# Design review: an antibody Fv against a DJ-1/PfpI family protein

The starting design was an antibody Fv set against the helices and loops of a DJ-1/PfpI family protein from Bacillota. Every structure and binding outcome here was computed rather than measured.

Target: MKPEEYDGLILPGGRAPEYIRLNEHVPRIVGHFFEANKPIGAICHAALVFARLKGHLKGRKLTAYTACRPDVESLGASYVTEPLHVDGNLVSAHAWPDLPGFMREFLRRLDDLTRNQ

Starting design: VH: EVQLLESGGGLVQPGGSLRLSCAASGFEDDYWPSSWVRQAPGKGLEWVSAIFYYSGSTYYADSVKGRFTISRDNSKNTLYLQMNSLRAEDTAVYYCAKKQNYKYYWGQGTLVTVSS VL: DIQMTQSPSSLSASVGDRVTITCRASQSVLDFLNWYQQKPGKAPKLLIYAASNLQSGVPSRFSGSGSGTDFTLTISSLQPEDFATYYCQQSFNPPSLTFGQGTKVEIK

The predicted pose of the binder on its target:
Amino acid sequence: MKPEEYDGLILPGGRAPEYIRLNEHVPRIVGHFFEANKPIGAICHAALVFARLKGHLKGRKLTAYTACRPDVESLGASYVTEPLHVDGNLVSAHAWPDLPGFMREFLRRLDDLTRNQ
Amino acid sequence: EVQLLESGGGLVQPGGSLRLSCAASGFEDDYWPSSWVRQAPGKGLEWVSAIFYYSGSTYYADSVKGRFTISRDNSKNTLYLQMNSLRAEDTAVYYCAKKQNYKYYWGQGTLVTVSS
Amino acid sequence: DIQMTQSPSSLSASVGDRVTITCRASQSVLDFLNWYQQKPGKAPKLLIYAASNLQSGVPSRFSGSGSGTDFTLTISSLQPEDFATYYCQQSFNPPSLTFGQGTKVEIK
Repeated sequence: MKPEEYDGLILPGGRAPEYIRLNEHVPRIVGHFFEANKPIGAICHAALVFARLKGHLKGRKLTAYTACRPDVESLGASYVTEPLHVDGNLVSAHAWPDLPGFMREFLRRLDDLTRNQ
Repeated sequence: EVQLLESGGGLVQPGGSLRLSCAASGFEDDYWPSSWVRQAPGKGLEWVSAIFYYSGSTYYADSVKGRFTISRDNSKNTLYLQMNSLRAEDTAVYYCAKKQNYKYYWGQGTLVTVSS
Repeated sequence: DIQMTQSPSSLSASVGDRVTITCRASQSVLDFLNWYQQKPGKAPKLLIYAASNLQSGVPSRFSGSGSGTDFTLTISSLQPEDFATYYCQQSFNPPSLTFGQGTKVEIK
């Protein structure tokens, strides 16, 4: 998979993050979207995937499922208590009730990226 | 304690070649793109080239495409810029810059003069 | 390509004056906008990152505002050491970086 060929990344919640992060390609795939400032959506437990990254979340602000607050903070990020938050290219949300707003903001960031094409 | 140090600048004739180096130290996290930015005498800042950490993908400004090659040696934390077919308009101070999220860290620059 | 236009290209002001420099992007860069100070013979020094965040060690008289396409750097009370050229820089779509043409600030 060549992450350069994609315009955005959505990381789902649930139990998938604790298994996905074991994949050896996660740092390379997810890291590209941080390097390129491409749209990243992270909802619910998705923040657990970021544990595989090295410093990409330092100084960033995001929300996540409330039980993931310690995990967000361990990345050097600031946990935001609002159910939906946008930090530049990073769109984050608490849980599935926030999905409509989450997707709207993510799609808006995708439009911003592709506006001149 | 973060430090970027450019070297390899000098005087070169048009059509000549020169290789710049940028040694990086003190970065806790260096999984970010590295870039070259230049500044001609009395002029503003111009992006020249960049290389992504993970993919190794390289990118160039149109003004240097085909003549300059960016590369890196991660074992030495060193970024390179190979400059071929140099022209008078390439005369500038060349800075290396390293992204960390929203921020960029800069070296002190190295002067390249292209003159007959 | 994203073009960055700074205004004014130069200005003269007295110590204590409030100085405002603007930067306009040809398309939205969200908050991916940095401000730098550059003195002759020196590398650019980061002042403001992500549009409005003050870099550590930078005096609080410097502030940044704006988002999207229109950004402002403000020096609330100009000091003699603030003589320099100021640049805005977008990093919305790495690896490409675009700089404004610069604003030279002279102190009377």

Numbering is sequential along each chain. CDR-H1 lay against target K54, H56 and K58, and CDR-H2 covered the helix from target P27 to A36. CDR-H3 reached target R60 and D87, while the light chain spanned target N37 and the helix from R109 to N116.

## Heavy-chain Y54W + S57H

Y54W + S57H: a worse predicted binder. Heavy-chain Y54 had rested against target P27, R28, G31 and H56. Tryptophan reached target E35 but left P27 and H56, while the histidine settled against target E4. The larger ring may have fitted poorly, though neither change was tested alone.

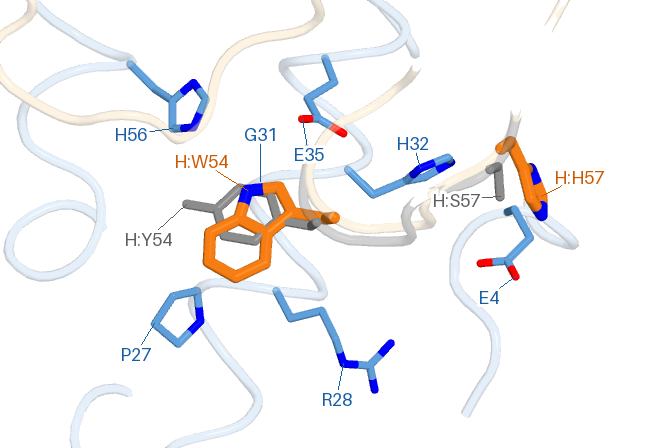
Heavy-chain Y54W + S57H near target E4, P27, E35 and H56, with old side chains gray, new ones orange and target residues blue. These views use one predicted model apiece and draw its polar contacts as dashes; a bond that most other predictions lack is treated as absent in the text.

## Heavy-chain D29Q + Y54M

With D29Q + Y54M, this binder was predicted to grip the target far worse. The changes removed the charge that paired with target K58 and the ring that lay between target P27 and H56. The candidate could not be placed reliably, so its new contacts were unknown.

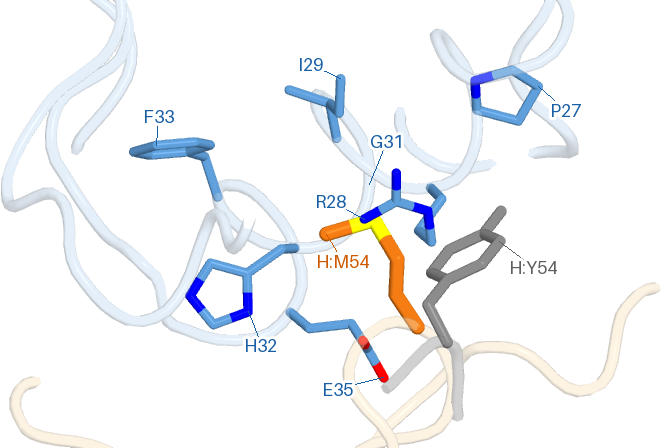
Heavy-chain Y54M, overlaid on the earlier pose, near target P27, R28 and G31.

## Heavy-chain Y53F + N101D + light-chain P94A

As I read the prediction, Y53F + N101D + P94A was a loss for binding. Heavy-chain N101 had hydrogen-bonded to target R60 and the backbone of H56 and K58. Aspartate only grazed K58 and R60, perhaps because its side chain cannot donate a hydrogen bond. The phenylalanine kept a backbone bond to target E35, and the alanine exchanged packing against target A36 and N37 for a backbone bond with A36.

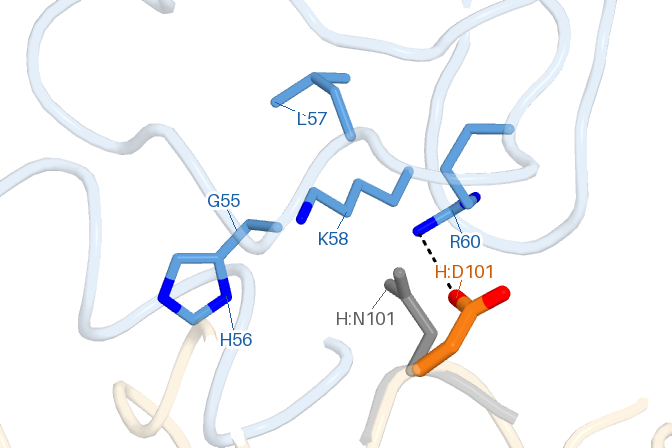
Heavy-chain N101D near target H56, K58 and R60.

## Heavy-chain N101D + Y102W

Carrying N101D + Y102W, the binder was expected to bind less readily. Aspartate again lost the asparagine's hydrogen bonds. Tryptophan still leaned on target R60 but, lacking tyrosine's hydroxyl, no longer bonded to target D87 or the G88 backbone. This patch seemed to need well-placed polar groups as well as bulk.

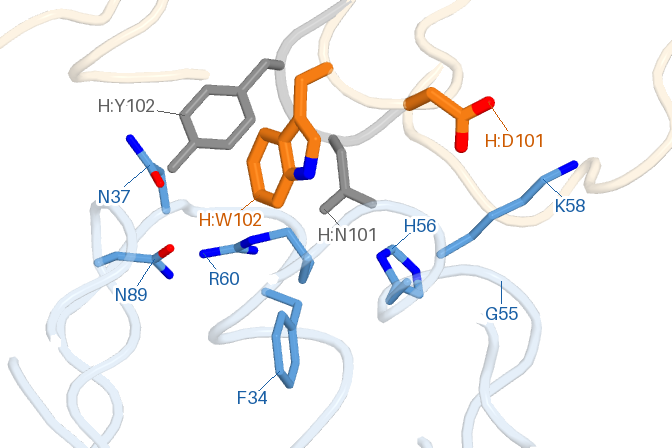
Heavy-chain N101D + Y102W near target G55, K58 and R60.

## Heavy-chain D29Q + Y31W

D29Q + Y31W: a far worse binder in the prediction. Glutamine gave up the salt bridge to target K58 and lay against K54, while tryptophan met target K54 and H56 as tyrosine had. Light-chain L30 also left target R109. These modest shifts did not explain so large a drop.

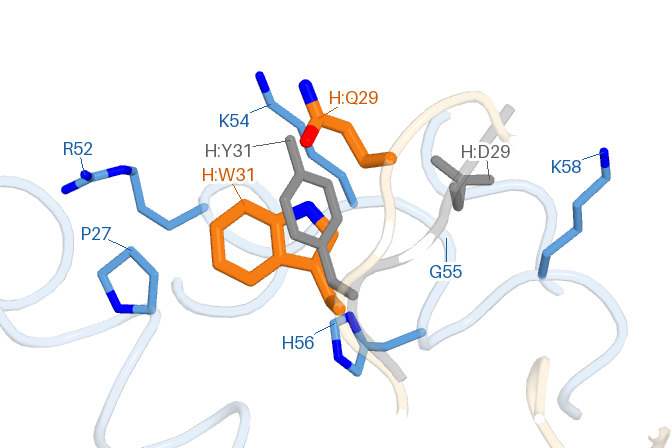
Heavy-chain D29Q + Y31W near target K54, H56 and K58.

## Heavy-chain D29T + light-chain F32W

With D29T + F32W, the modelled grip on the target was worse. Threonine replaced the salt bridge to target K58 with packing against K54. Light-chain F32 had covered target N37, G88 and N89, but tryptophan missed G88, and heavy-chain Y102 lost its bond there too. The bigger ring may have disturbed that shared loop.

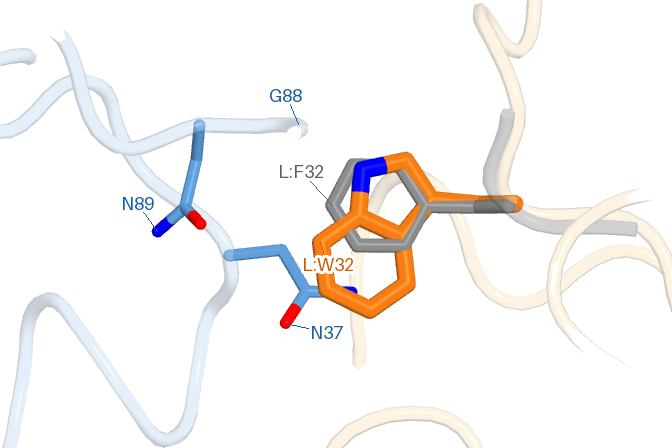
Light-chain F32W near target N37, G88 and N89.

## Heavy-chain D29A + light-chain F32Y

To my eye, D29A + F32Y was a loss for predicted binding. Alanine offered no lasting contact in place of the salt bridge. Tyrosine gained a hydrogen bond to target N37 but left G88 and N89, and heavy-chain W32 came away from target F34 and E35. The new bond apparently did not repay those losses.

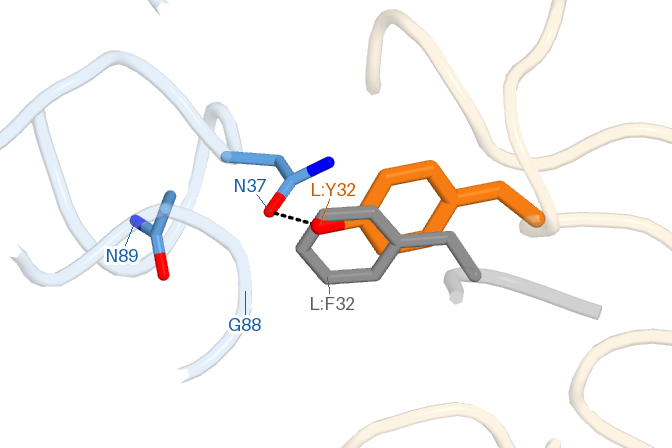
Light-chain F32Y beside target N37, G88 and N89.

## Heavy-chain Y31E + light-chain F92K

Given Y31E + F92K, the binder was predicted to bind less readily. Glutamate made a backbone bond to target H56 but lost the ring's packing against K54 and H56. Lysine stayed against target L113 and hydrogen-bonded to N37 and D112, without phenylalanine's packing on D112. Flexible, charged side chains seemed poor substitutes for this pair of rings.

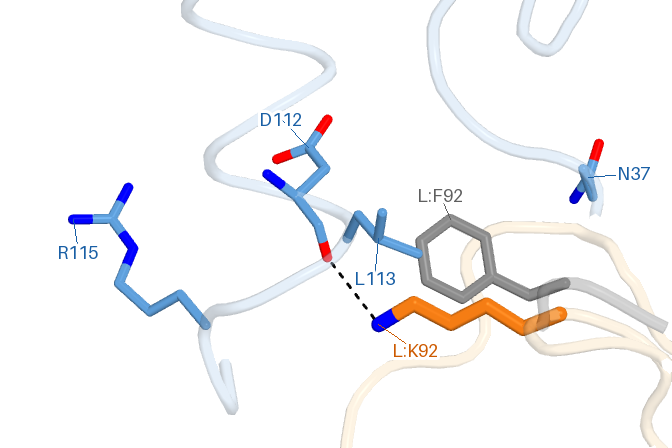
Light-chain F92K near target N37, D112 and L113.

## Heavy-chain Y31K + S57Y + Y102N

Y31K + S57Y + Y102N: a far worse predicted binder. No trustworthy pose emerged. The changes removed rings from target K54, H56 and R60, and added bulk where serine had only brushed target E4. The new lysine might also have been repelled by target K54 and K58, but the causes could not be separated.

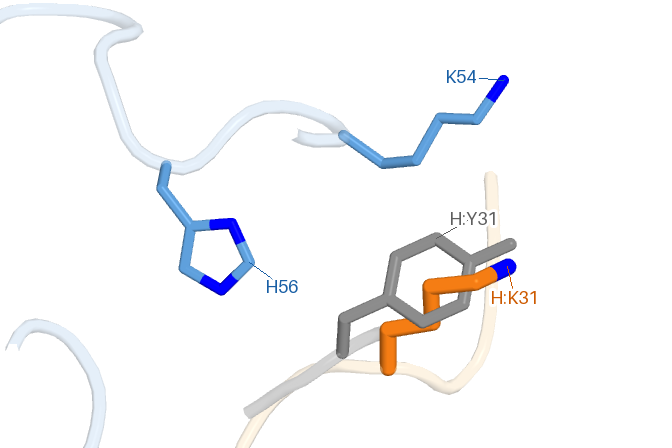
Heavy-chain Y31K, overlaid on the earlier pose, near target K54 and H56.

## Heavy-chain F52M + Y54A

With F52M + Y54A, this binder was expected to grip far worse. Heavy-chain F52 had covered target H32, E35 and A36, with heavy-chain Y54 farther along the same helix. Without them the binder's placement was uncertain, suggesting that this aromatic surface helped seat it.

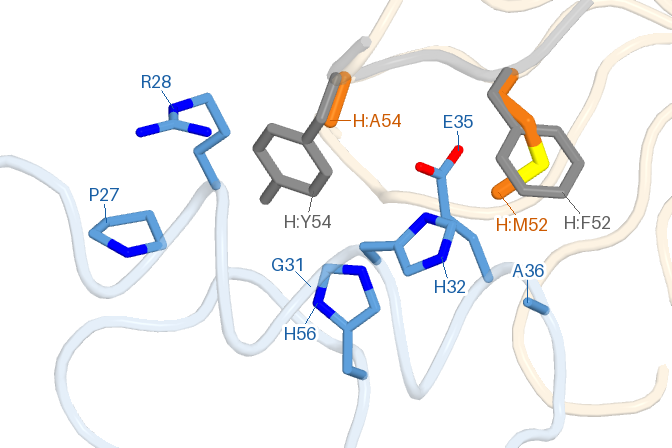
Heavy-chain F52M + Y54A, overlaid on the earlier pose, near target P27, G31, H32 and E35.

## Light-chain Q27N + L30Q

The way I saw it, Q27N + L30Q was a gain for predicted binding. Like leucine, light-chain Q30 lay against target R109, but it also touched and hydrogen-bonded to D112. An amide plausibly suited this charged helix better. The shorter light-chain N27 kept its packing on target N116 without the hydrogen bond, and heavy-chain K99 gained a bond to the target F34 backbone. Both changes were carried forward in the best design so far.

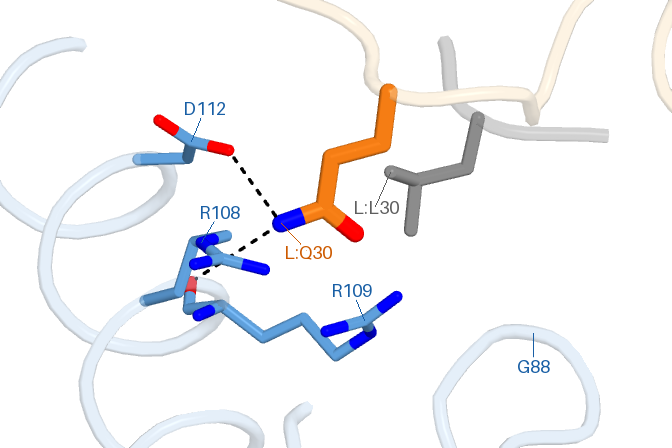
Light-chain L30Q near target R109 and D112.

## Heavy-chain E28K + Y31K

After E28K + Y31K, the binder was computed to bind far less readily than the best design so far. The salt bridge from heavy-chain E28 to target K58 vanished and the pose changed, with heavy-chain K31 now pairing with target D7 and touching T114. Added positive charge probably drove the loop away from target K54 and K58.

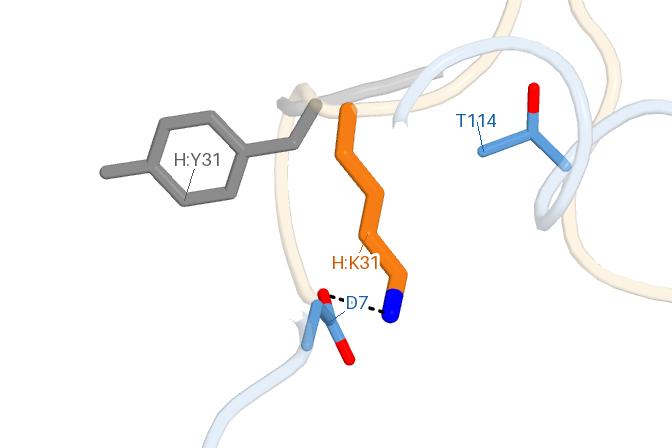
Heavy-chain Y31K near target D7 and T114, with the old binder overlaid on the new pose.

## Heavy-chain S55D + light-chain S28G + F32G

S55D + S28G + F32G: a worse binder, as modelled. Aspartate met target R28 and bonded to H32, but sat near the like charges of target E4 and E35. Light-chain G28 preserved a backbone bond to target N116, whereas light-chain G32 left target N37, G88 and N89 without their ring. Either repulsion or lost packing could have been responsible.

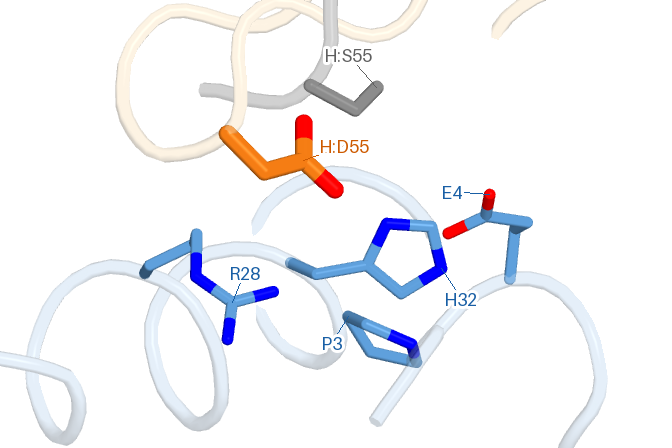
Heavy-chain S55D near target E4, R28 and H32.

## Light-chain N27Q + S28I + D31N

With N27Q + S28I + D31N, this binder was predicted to grip better. Isoleucine traded serine's backbone bond to target N116 for packing against D112. The restored glutamine held no stable contact, and asparagine only skimmed target G88, where aspartate had made no lasting contact. Added packing or the removal of negative charge may have helped. All three changes were kept.

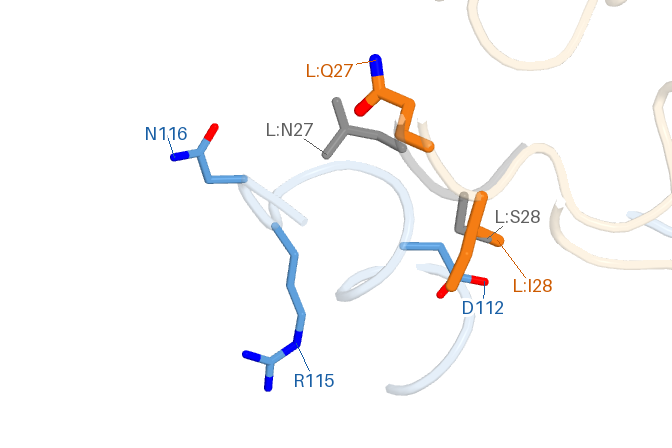
Light-chain N27Q + S28I near target D112, R115 and N116.

## Heavy-chain Y53W + light-chain P95R

On my reading, Y53W + P95R was a gain for computed binding. Tryptophan kept the backbone bond to target E35. Arginine replaced a proline with no stable contact and sat near the similarly charged target K38. Elsewhere, heavy-chain Y102 gained a hydrogen bond to target R60, while heavy-chain D29 lost its salt bridge. The contacts did not clearly explain the gain. Both changes joined the best design so far.

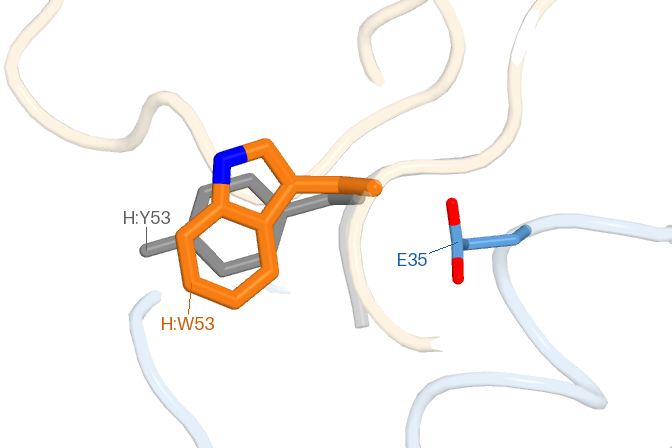
Heavy-chain Y53W beside target E35.

## Heavy-chain F52N + N101Y

Bearing F52N + N101Y, the binder was predicted to bind far less readily. Asparagine hydrogen-bonded to target H32 but lost phenylalanine's contact with A36. Tyrosine bonded to target R60 and D87 while giving up the H56 backbone, and heavy-chain Y31 and W32 left target K54 and F34, respectively. The new bonds apparently came at the expense of the wider fit.

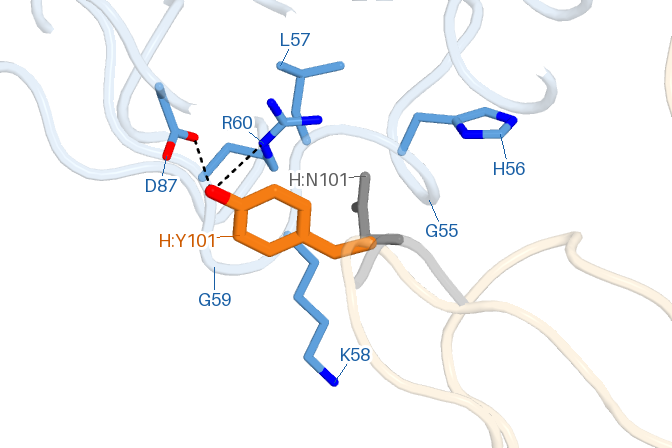
Heavy-chain N101Y near target H56, R60 and D87.

## The resulting design

The best design overall carried heavy-chain Y53W and light-chain S28I + L30Q + D31N + P95R. It was predicted to bind far better than the start, with a confidently modelled interface in which light-chain Q27 again bonded to target N116.

Final design: VH: EVQLLESGGGLVQPGGSLRLSCAASGFEDDYWPSSWVRQAPGKGLEWVSAIFWYSGSTYYADSVKGRFTISRDNSKNTLYLQMNSLRAEDTAVYYCAKKQNYKYYWGQGTLVTVSS VL: DIQMTQSPSSLSASVGDRVTITCRASQIVQNFLNWYQQKPGKAPKLLIYAASNLQSGVPSRFSGSGSGTDFTLTISSLQPEDFATYYCQQSFNPRSLTFGQGTKVEIK

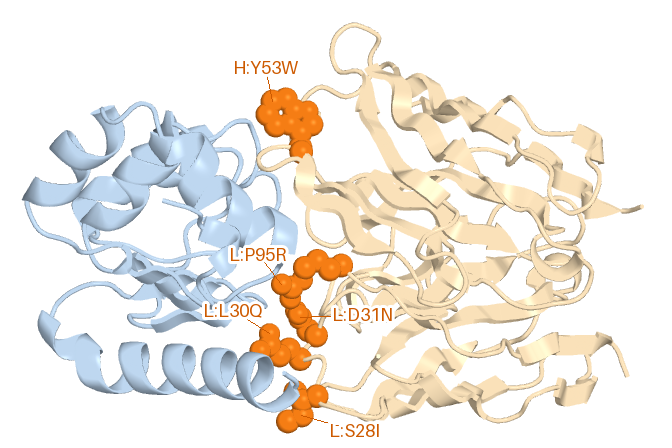
The final complex, with the target pale blue, the binder pale orange and side chains that differ from the start as orange spheres.

## What this target wants

The predictions favored an aromatic core: heavy-chain W32, F52 and Y54 along the helix bearing target E35, heavy-chain Y31 against target K54, light-chain F32 over target N37, G88 and N89, and light-chain F92 on target D112 and L113. They also favored hydrogen-bond donors in CDR-H3, with the heavy-chain N101 amide at target H56 and R60, and the heavy-chain Y102 hydroxyl near target D87 and G88.

Predicted gains came around that core, in candidates that included an aliphatic side chain at light-chain 28 and an amide at light-chain 30, both facing target D112. Changes always came in groups, so none earned sole credit.

The predictions argued against replacing the core rings, even with larger ones, against aspartate at heavy-chain 101, and against lysines facing target K54 and K58. They favored keeping heavy-chain E28 and D29 acidic, although the D29 salt bridge itself appeared dispensable.